# Reading an antibody interface with a RelE/ParE family toxin

The target is a type II toxin-antitoxin system RelE/ParE family toxin.

Target sequence (residues carry no prefix): MLRELLRLPRPVVERIQQTVESLSLDPRPPGAKKLTAREGYRVRVGNYRILYLVEDKSKLVRIYRLGDRKDVYR

Starting antibody Fv (heavy chain H: and light chain L:, each numbered sequentially): VH: QVQLVQSGAEVKKPGASVKVSCKGSGYDFRFFTMHWVRQAPGQRLEWIGEIQPHKGETKYNQKFKGRVTLTVDISASTAYMELSSLRSEDTAVYYCARDFTLLFASLDIWGQGTLVTVSS VL: DVVMTQSPLSLPVTPGEPASISCRSSQSIPPGDLDNTLNWYLQKPGQSPQLLIYGISNRWWGVPDRFSGSGSGTDFTLKISRVEAEDVGVYYCMQKNKTSVTFGQGTKVEIK

Modelled complex:
Amino acid sequence: MLRELLRLPRPVVERIQQTVESLSLDPRPPGAKKLTAREGYRVRVGNYRILYLVEDKSKLVRIYRLGDRKDVYR
Amino acid sequence: QVQLVQSGAEVKKPGASVKVSCKGSGYDFRFFTMHWVRQAPGQRLEWIGEIQPHKGETKYNQKFKGRVTLTVDISASTAYMELSSLRSEDTAVYYCARDFTLLFASLDIWGQGTLVTVSS
Amino acid sequence: DVVMTQSPLSLPVTPGEPASISCRSSQSIPPGDLDNTLNWYLQKPGQSPQLLIYGISNRWWGVPDRFSGSGSGTDFTLKISRVEAEDVGVYYCMQKNKTSVTFGQGTKVEIK
């Protein structure tokens, strides 16, 4: 995952960083979608998707997948 | 463009306090941890602490605990470092620096530095 | 606290030749550990430090490929394959863990 991020333009990676951090404030922002075939949620950053789990009691968000929309669901 | 702009140089007497500001622009200030680091003349870089703007959470180097306070004003996109009970050995250039945690690239952008001189 | 020790502390170089800076940590830094990292910075004369290498071996955006980082455990190295005049300044290694950030003493690179 990290080596894939280095290949992206810096502004895109900064948007991904901001999105990931914002989930700690609002784990279900506008545009978040609950996944049907697997646990958790996804949010969009351009052509990329971030898949994550929410532990509401602890306010933890765990990113488990980040990738291009056509690859991230496999 | 991402940049950090710090307040100007300060001259203080021993026992006083100093408050250095650091304004971030070109990014969303809330979502990047801010660090403070100082460099005394001829000395290595020394970490002071960090603050997460959106959570208000802080960590301090134990060397400075009790004398340093890190705060933020989110509406102004500005971080502050206040150091109290100043001594001559606190004479240093004080830097703010941003953390890019997704890449583990701590301290990716630095402010220009603020010289604090403590002399009687 | 983790103590970071650099050598040499002064490194006069001839342009076009390679240079190597060593950094040793007092505690092991596991590879791939998200909570422990080893970075390299360059502070050019009169400037703020700038990030060169993060996570032992990853070049930051805009850093020329003549810079490379390597190492494991407690021993780490920054290499410059062919030194240029603009590479002068003080190089620092840095370790960050969950509780603290510590820097090496710095290695002053200058043209001889």

All structures and binding changes here are predictions from a computational model, not measurements.

## Heavy-chain loops along the target helix

Q: What does H:F31Q, in CDR-H1, do to the starting design?

A: It is predicted to be damaging. The H:F31 ring lies across target Q18, E21, S22 and L25, whereas with glutamine the model cannot place the antibody reliably. A flexible polar side chain may cover this stretch of helix poorly. The starting design remains the baseline, the best design so far, against which each candidate is compared.

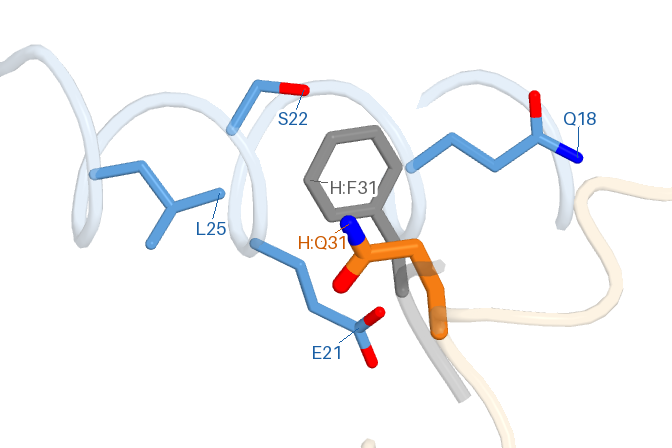
H:F31Q is shown with the old side chain in gray, the new one in orange, and target Q18, E21, S22 and L25 in blue. Dashes in these pictures mark polar contacts in a single prediction; the text follows the consensus of the predictions, so the two can differ.

Q: How does the CDR-H1 pair H:D28L/H:F31T fare?

A: It is predicted to be tolerated, and the baseline stays. H:L28 still touches target Q18 but lacks the backbone hydrogen bond. H:T31 keeps Q18 and E21, gives up S22 and L25, and adds a backbone hydrogen bond to Q17. Elsewhere, H:D108 comes near the like-charged target E14. A ring at H:31 therefore seems dispensable, at least in this pairing.

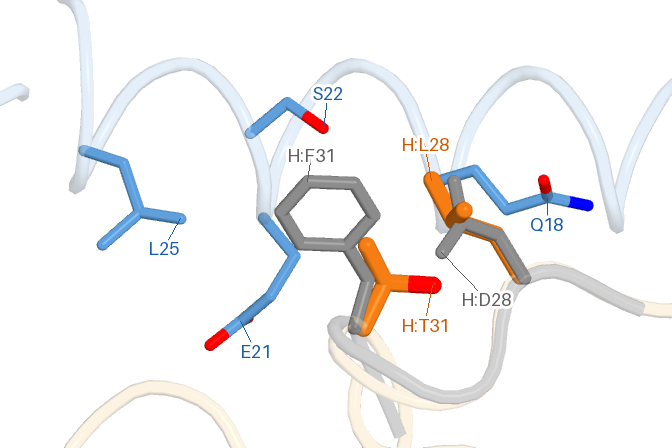
H:D28L/H:F31T is shown beside target Q18, E21, S22 and L25.

Q: What about H:D28T/H:F100H, which spans CDR-H1 and CDR-H3?

A: This candidate is expected to be a weaker binder. In the baseline, H:D28 contacts target Q18, and H:F100 rests against V13, E14 and Q17. The mutant yields no dependable structure to compare. Histidine's smaller, more polar ring may suit that surface less well, but the effects of the two mutations cannot be separated.

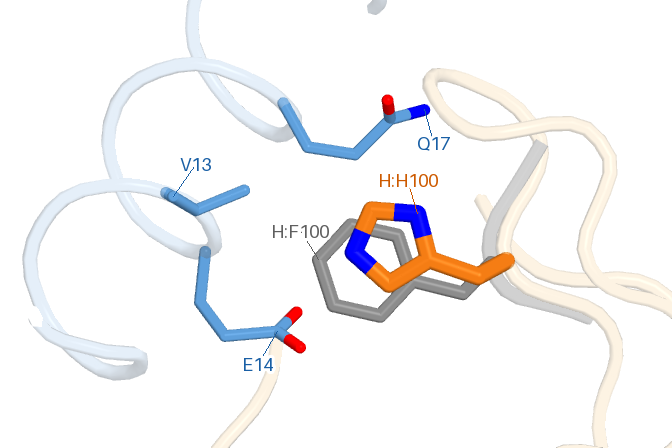
H:F100H is shown with target V13, E14 and Q17.

## Heavy- and light-chain loops across the site

Q: What follows from H:Q52R/L:L34H, in CDR-H2 and CDR-L1?

A: Predicted affinity increases, and both mutations enter the baseline. H:Q52 has no lasting contact with the target, but the longer, positively charged arginine forms a salt bridge with E21. L:L34 only grazes target L2, and histidine finds no stable partner there. H:D108 also moves close to target E14. The salt bridge is the likeliest source of the gain, though this candidate alone cannot establish that.

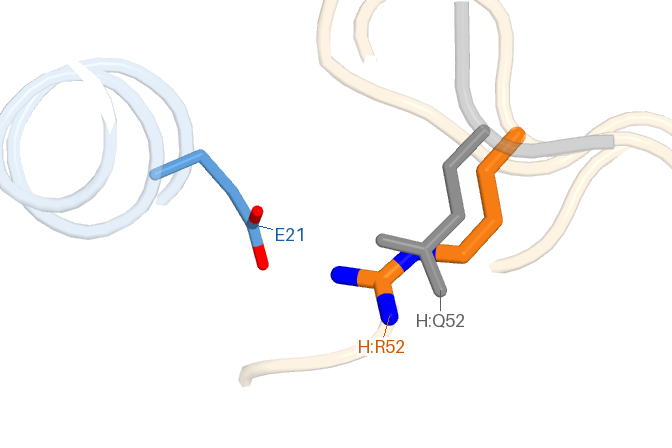
H:Q52R is shown next to target E21.

Q: How does the interface respond to L:W61S in CDR-L2?

A: Predicted affinity is about unchanged, so tryptophan stays. L:W61 covers target L6, R10 and V13 and hydrogen bonds to the backbone of L6 and L8. Serine replaces all this with a hydrogen bond to R10, while H:F100 and H:L103 close in on that arginine. H:F31 loses target L25, and H:R98 loses both its salt bridge to E14 and its proximity to the like-charged R10. These gains and losses may roughly cancel.

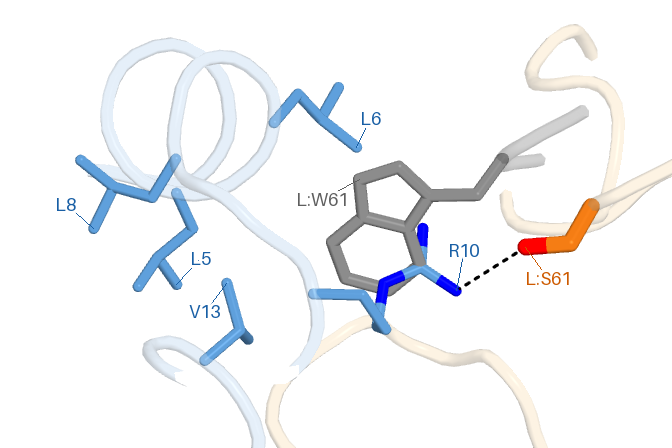
L:W61S is shown among target L5, L6, L8, R10 and V13.

Q: What happens with H:F100N in CDR-H3?

A: The modelled interface deteriorates sharply. Phenylalanine offers a broad nonpolar face to target V13 and to the side chains of E14 and Q17, whose carbon stems can pack despite their polar tips. Small, polar asparagine probably cannot do the same, and the model settles on no convincing arrangement for this candidate.

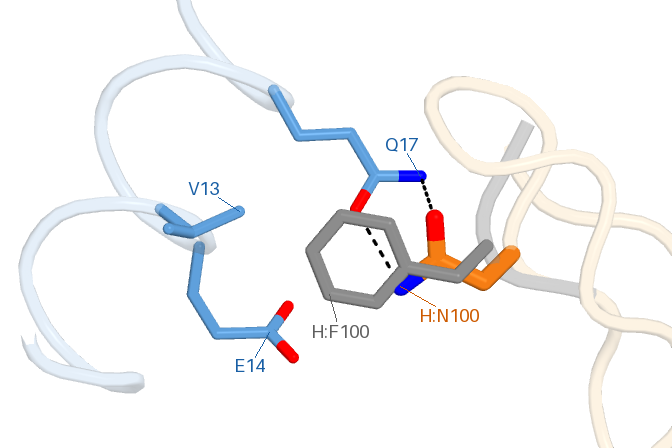
H:F100N is shown beside target V13, E14 and Q17.

Q: What is the effect of exchanging one aromatic residue for another with H:F32W?

A: It is predicted to be highly advantageous and joins the baseline. In CDR-H1, H:F32 touches target Q17 and Q18. Tryptophan keeps both, extends to E14 and hydrogen bonds to Q18. Its larger ring system, which carries an NH donor, seems well matched to these long polar side chains, enough to outweigh the lost hydrogen bond between H:T101 and target E21.

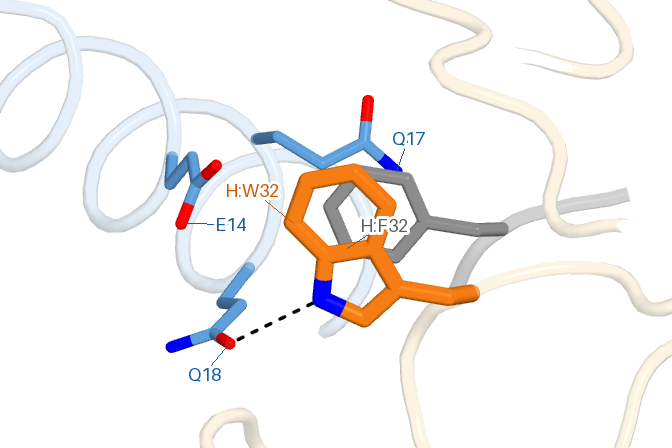
H:F32W is shown with target E14, Q17 and Q18.

Q: What does L:H34L, restoring the original CDR-L1 residue, do?

A: The reversal is predicted to be tolerated, and the baseline keeps histidine. Neither side chain holds a consistent contact with the target here. This indifference supports the inference that H:Q52R supplies the gain in the earlier pair.

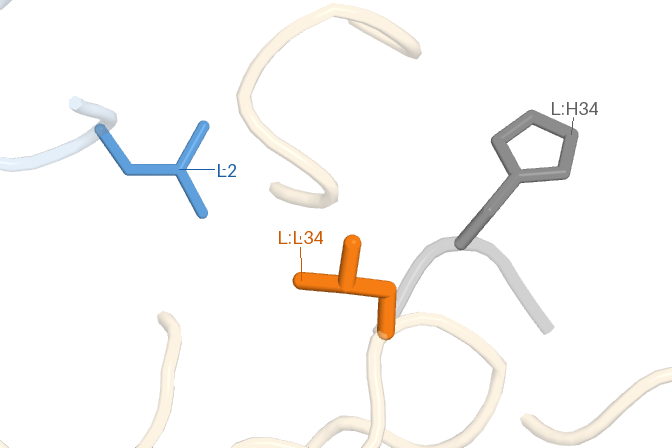
L:H34L is shown with target L2.

Q: How does L:W61S fare now that H:W32 is present?

A: Predicted affinity again holds level, and the mutation is not carried forward. Serine trades packing against target R10 and V13 for a hydrogen bond to R10. As before, H:F100 gains contact with R10, while H:R98 loses its interactions with R10 and E14. This part of the target appears to accept either a large ring or a small hydrogen-bonding group.

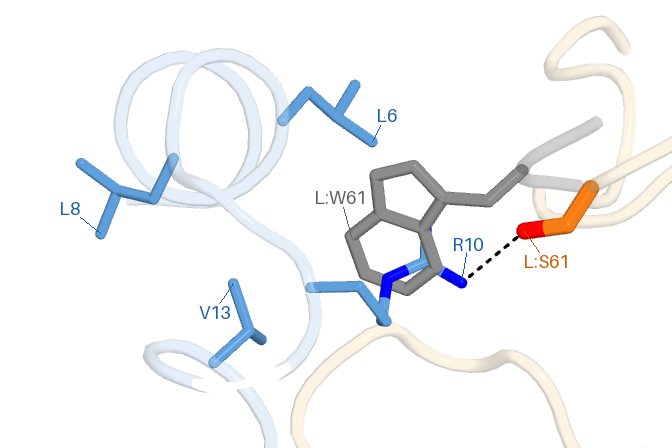
L:W61S is shown beside target L6, L8, R10 and V13.

## The surface around target Q17

Q: What happens when H:F100M puts a flexible nonpolar side chain in CDR-H3?

A: Predicted affinity decreases steeply. Methionine still meets target V13 and E14 but no longer reaches Q17, and the return of the hydrogen bond from H:T101 to E21 does not compensate. Hydrophobicity alone seems insufficient at H:100, where the flat, rigid shape of phenylalanine probably matters too.

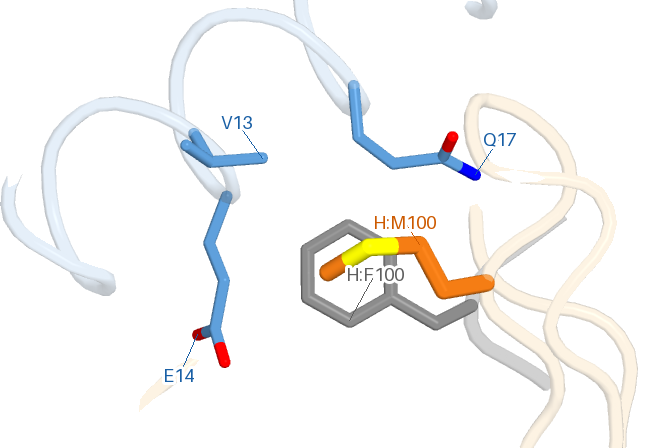
H:F100M is shown against target V13, E14 and Q17.

Q: How does H:T101L/L:K96Q, in CDR-H3 and CDR-L3, compare with the baseline?

A: The modelled interface deteriorates. Leucine preserves the backbone hydrogen bond to target Q17 but has no hydroxyl to make threonine's side-chain bond. H:H54 also loses its packing against target E21, while L:W60 gains L6. Neither residue at L:96 engages the target steadily, so the missing hydroxyl is a plausible cause, although it is not tested alone.

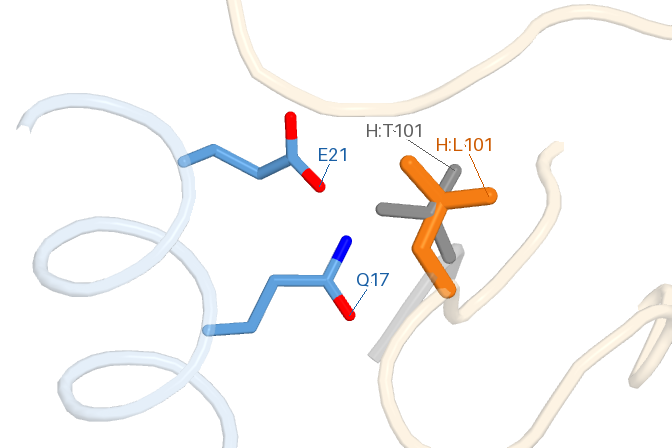
H:T101L is shown with target Q17 and E21.

Q: What does the aliphatic replacement H:W32L bring?

A: A weaker binder is expected. Leucine touches only target Q17, giving up E14 and Q18. Its neighbours also suffer: H:D28 loses its backbone hydrogen bond to Q18, and H:F31 loses its backbone bond to Q17 and its packing against Q18. New contacts from H:L103 to target L2 and from L:W60 to target L6 do not make up the difference. Tryptophan may help seat the surrounding loop.

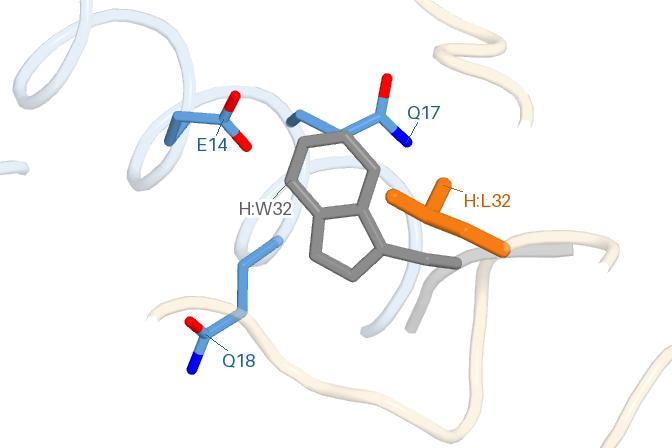
H:W32L is shown beside target E14, Q17 and Q18.

Q: What is the result of introducing a charge with H:F100D?

A: It is predicted to be severely damaging. No trustworthy bound structure emerges, so the explanation rests on chemistry. Aspartate removes the ring that covers target V13, E14 and Q17, and it would put a negative charge beside the acidic E14. Since uncharged replacements also fare badly, repulsion is probably only part of the cost.

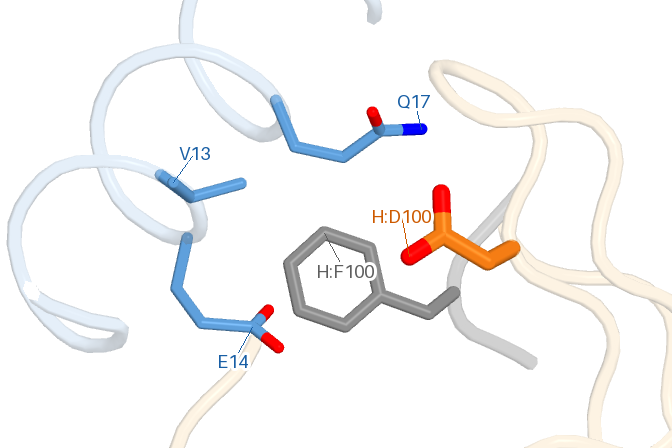
H:F100D is shown with target V13, E14 and Q17.

Q: Where does H:W32Y, with its hydroxyl-bearing ring, leave the design?

A: It is expected to be a much weaker binder. Tyrosine still lies against target Q17 and Q18, but it hydrogen bonds to E14 instead of Q18. In CDR-H2, H:R52 loses its salt bridge to E21, and H:H54 loses its packing against E21 and its hydrogen bond to S24. L:W60 gains target L6. Tyrosine may shift the antibody on the helix at the expense of the neighbouring loop.

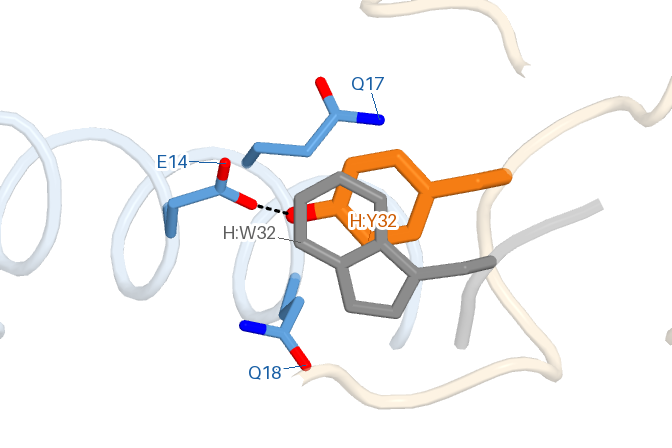
H:W32Y is shown against target E14, Q17 and Q18.

Q: And what of a small amide at that position, H:W32N?

A: Predicted affinity decreases, so H:W32 stays. Asparagine hydrogen bonds to target Q17 but loses tryptophan's packing, and H:D28 and H:F31 shed the same contacts as with leucine. Elsewhere, H:V2, H:L103 and H:I109 pick up target E14, L2 and R10, respectively. Both asparagine and leucine cost less than tyrosine, suggesting that exact fit matters more here than size or aromaticity alone.

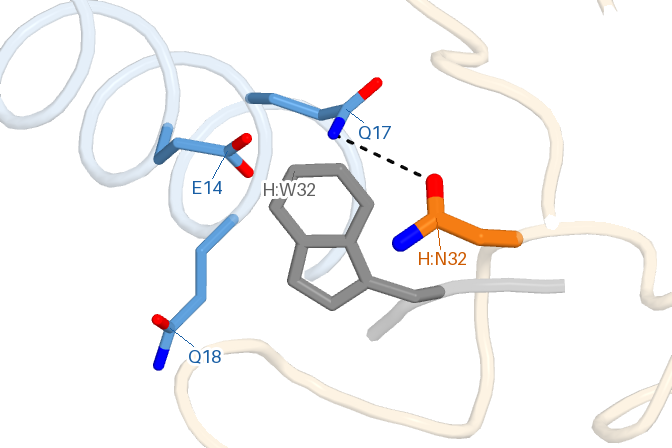
H:W32N is shown with target E14, Q17 and Q18.

## The target's N-terminal leucines and nearby charges

Q: What does the framework mutation L:Y54V do?

A: The modelled interface improves, and valine enters the baseline. L:Y54 rests on target L6, whereas L:V54 contacts target L2. H:L103 and L:N58 now reach L2 as well, and L:W60 covers L6, although H:D28 loses its packing against Q18. The compact valine may leave room for its neighbours to gather around these target leucines.

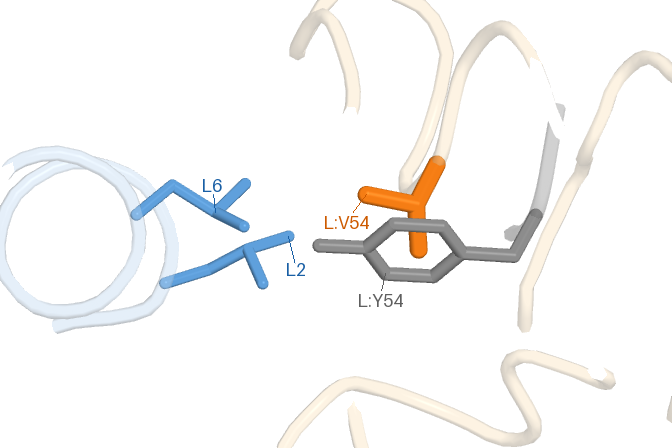
L:Y54V is shown beside target L2 and L6.

Q: What happens when H:D108Q removes a charge from CDR-H3?

A: The mutation is predicted to be damaging. H:D108 forms a salt bridge with target R10 while sitting near the like-charged E14. Glutamine removes that repulsion but keeps only a hydrogen bond to R10. Packing of L:W60 against R10 and of H:H54 against S24 also disappears, along with the backbone bond between H:T101 and Q17. The salt bridge appears to be worth the nearby repulsion.

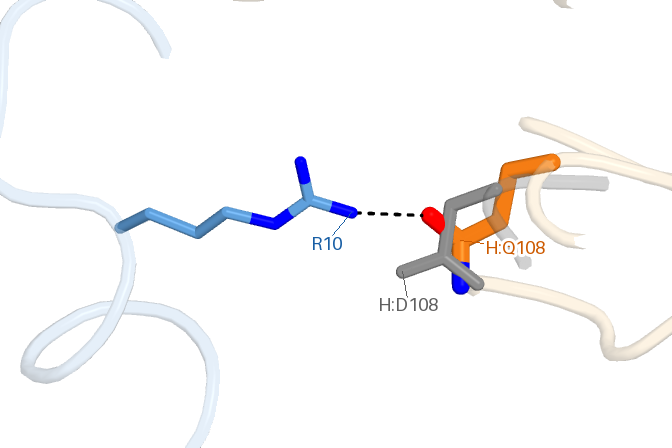
H:D108Q is shown next to target R10.

Q: How does H:Y27H/H:R98Y, in CDR-H1 and CDR-H3, turn out?

A: Predicted affinity decreases, and the baseline stands. H:27 only brushes the target with either side chain. H:Y98 makes no persistent contact, giving up arginine's salt bridge to target E14 along with its closeness to R10. H:H54 and H:K55 lose their packing against S24, and H:T101 loses its backbone bond to Q17. The missing bridge may contribute, but L:W61S loses it without a net penalty, and neither mutation here is tested alone.

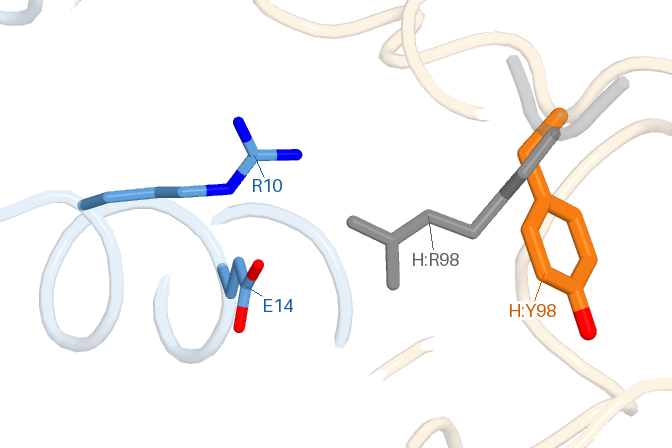
H:R98Y is shown with target R10 and E14.

## The whole interface

The best design overall carries H:F32W/H:Q52R/L:L34H/L:Y54V. It is expected to be a much stronger binder than the starting design, and its interface is modelled with confidence.

Final sequence: VH: QVQLVQSGAEVKKPGASVKVSCKGSGYDFRFWTMHWVRQAPGQRLEWIGEIRPHKGETKYNQKFKGRVTLTVDISASTAYMELSSLRSEDTAVYYCARDFTLLFASLDIWGQGTLVTVSS VL: DVVMTQSPLSLPVTPGEPASISCRSSQSIPPGDHDNTLNWYLQKPGQSPQLLIVGISNRWWGVPDRFSGSGSGTDFTLKISRVEAEDVGVYYCMQKNKTSVTFGQGTKVEIK

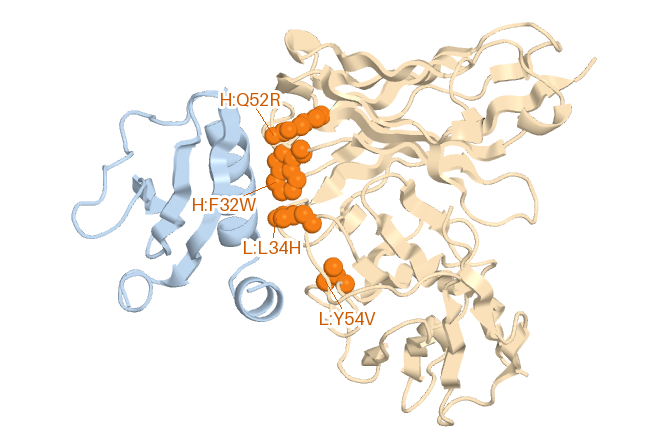
The final complex is shown with the target in pale blue, the binder in pale orange, and the side chains that differ from the start as orange spheres.

The predictions favor a binder centred on two particular rings: phenylalanine at H:100 over target V13, E14 and Q17, and tryptophan at H:32 over E14, Q17 and Q18. Around them they favor complementary charges, with arginine at H:52 facing target E21 and aspartate at H:108 facing R10. Paired mutations give more tentative support to threonine at H:101 for Q17 and arginine at H:98 for E14. Near the target's N-terminus, compact valine is preferred to tyrosine at L:54, alongside the nonpolar cover that H:L102, H:L103, H:F104 and L:W60 give to target L2, L5 and L6.

There is predicted latitude for leucine or histidine at L:34, for tryptophan or serine at L:61, and for H:D28L/H:F31T together. The changes the predictions advise against are glutamine at H:31, a neutral amide at H:108 and, above all, replacement of either central ring, even with something as similar as tyrosine at H:32 or as nonpolar as methionine at H:100.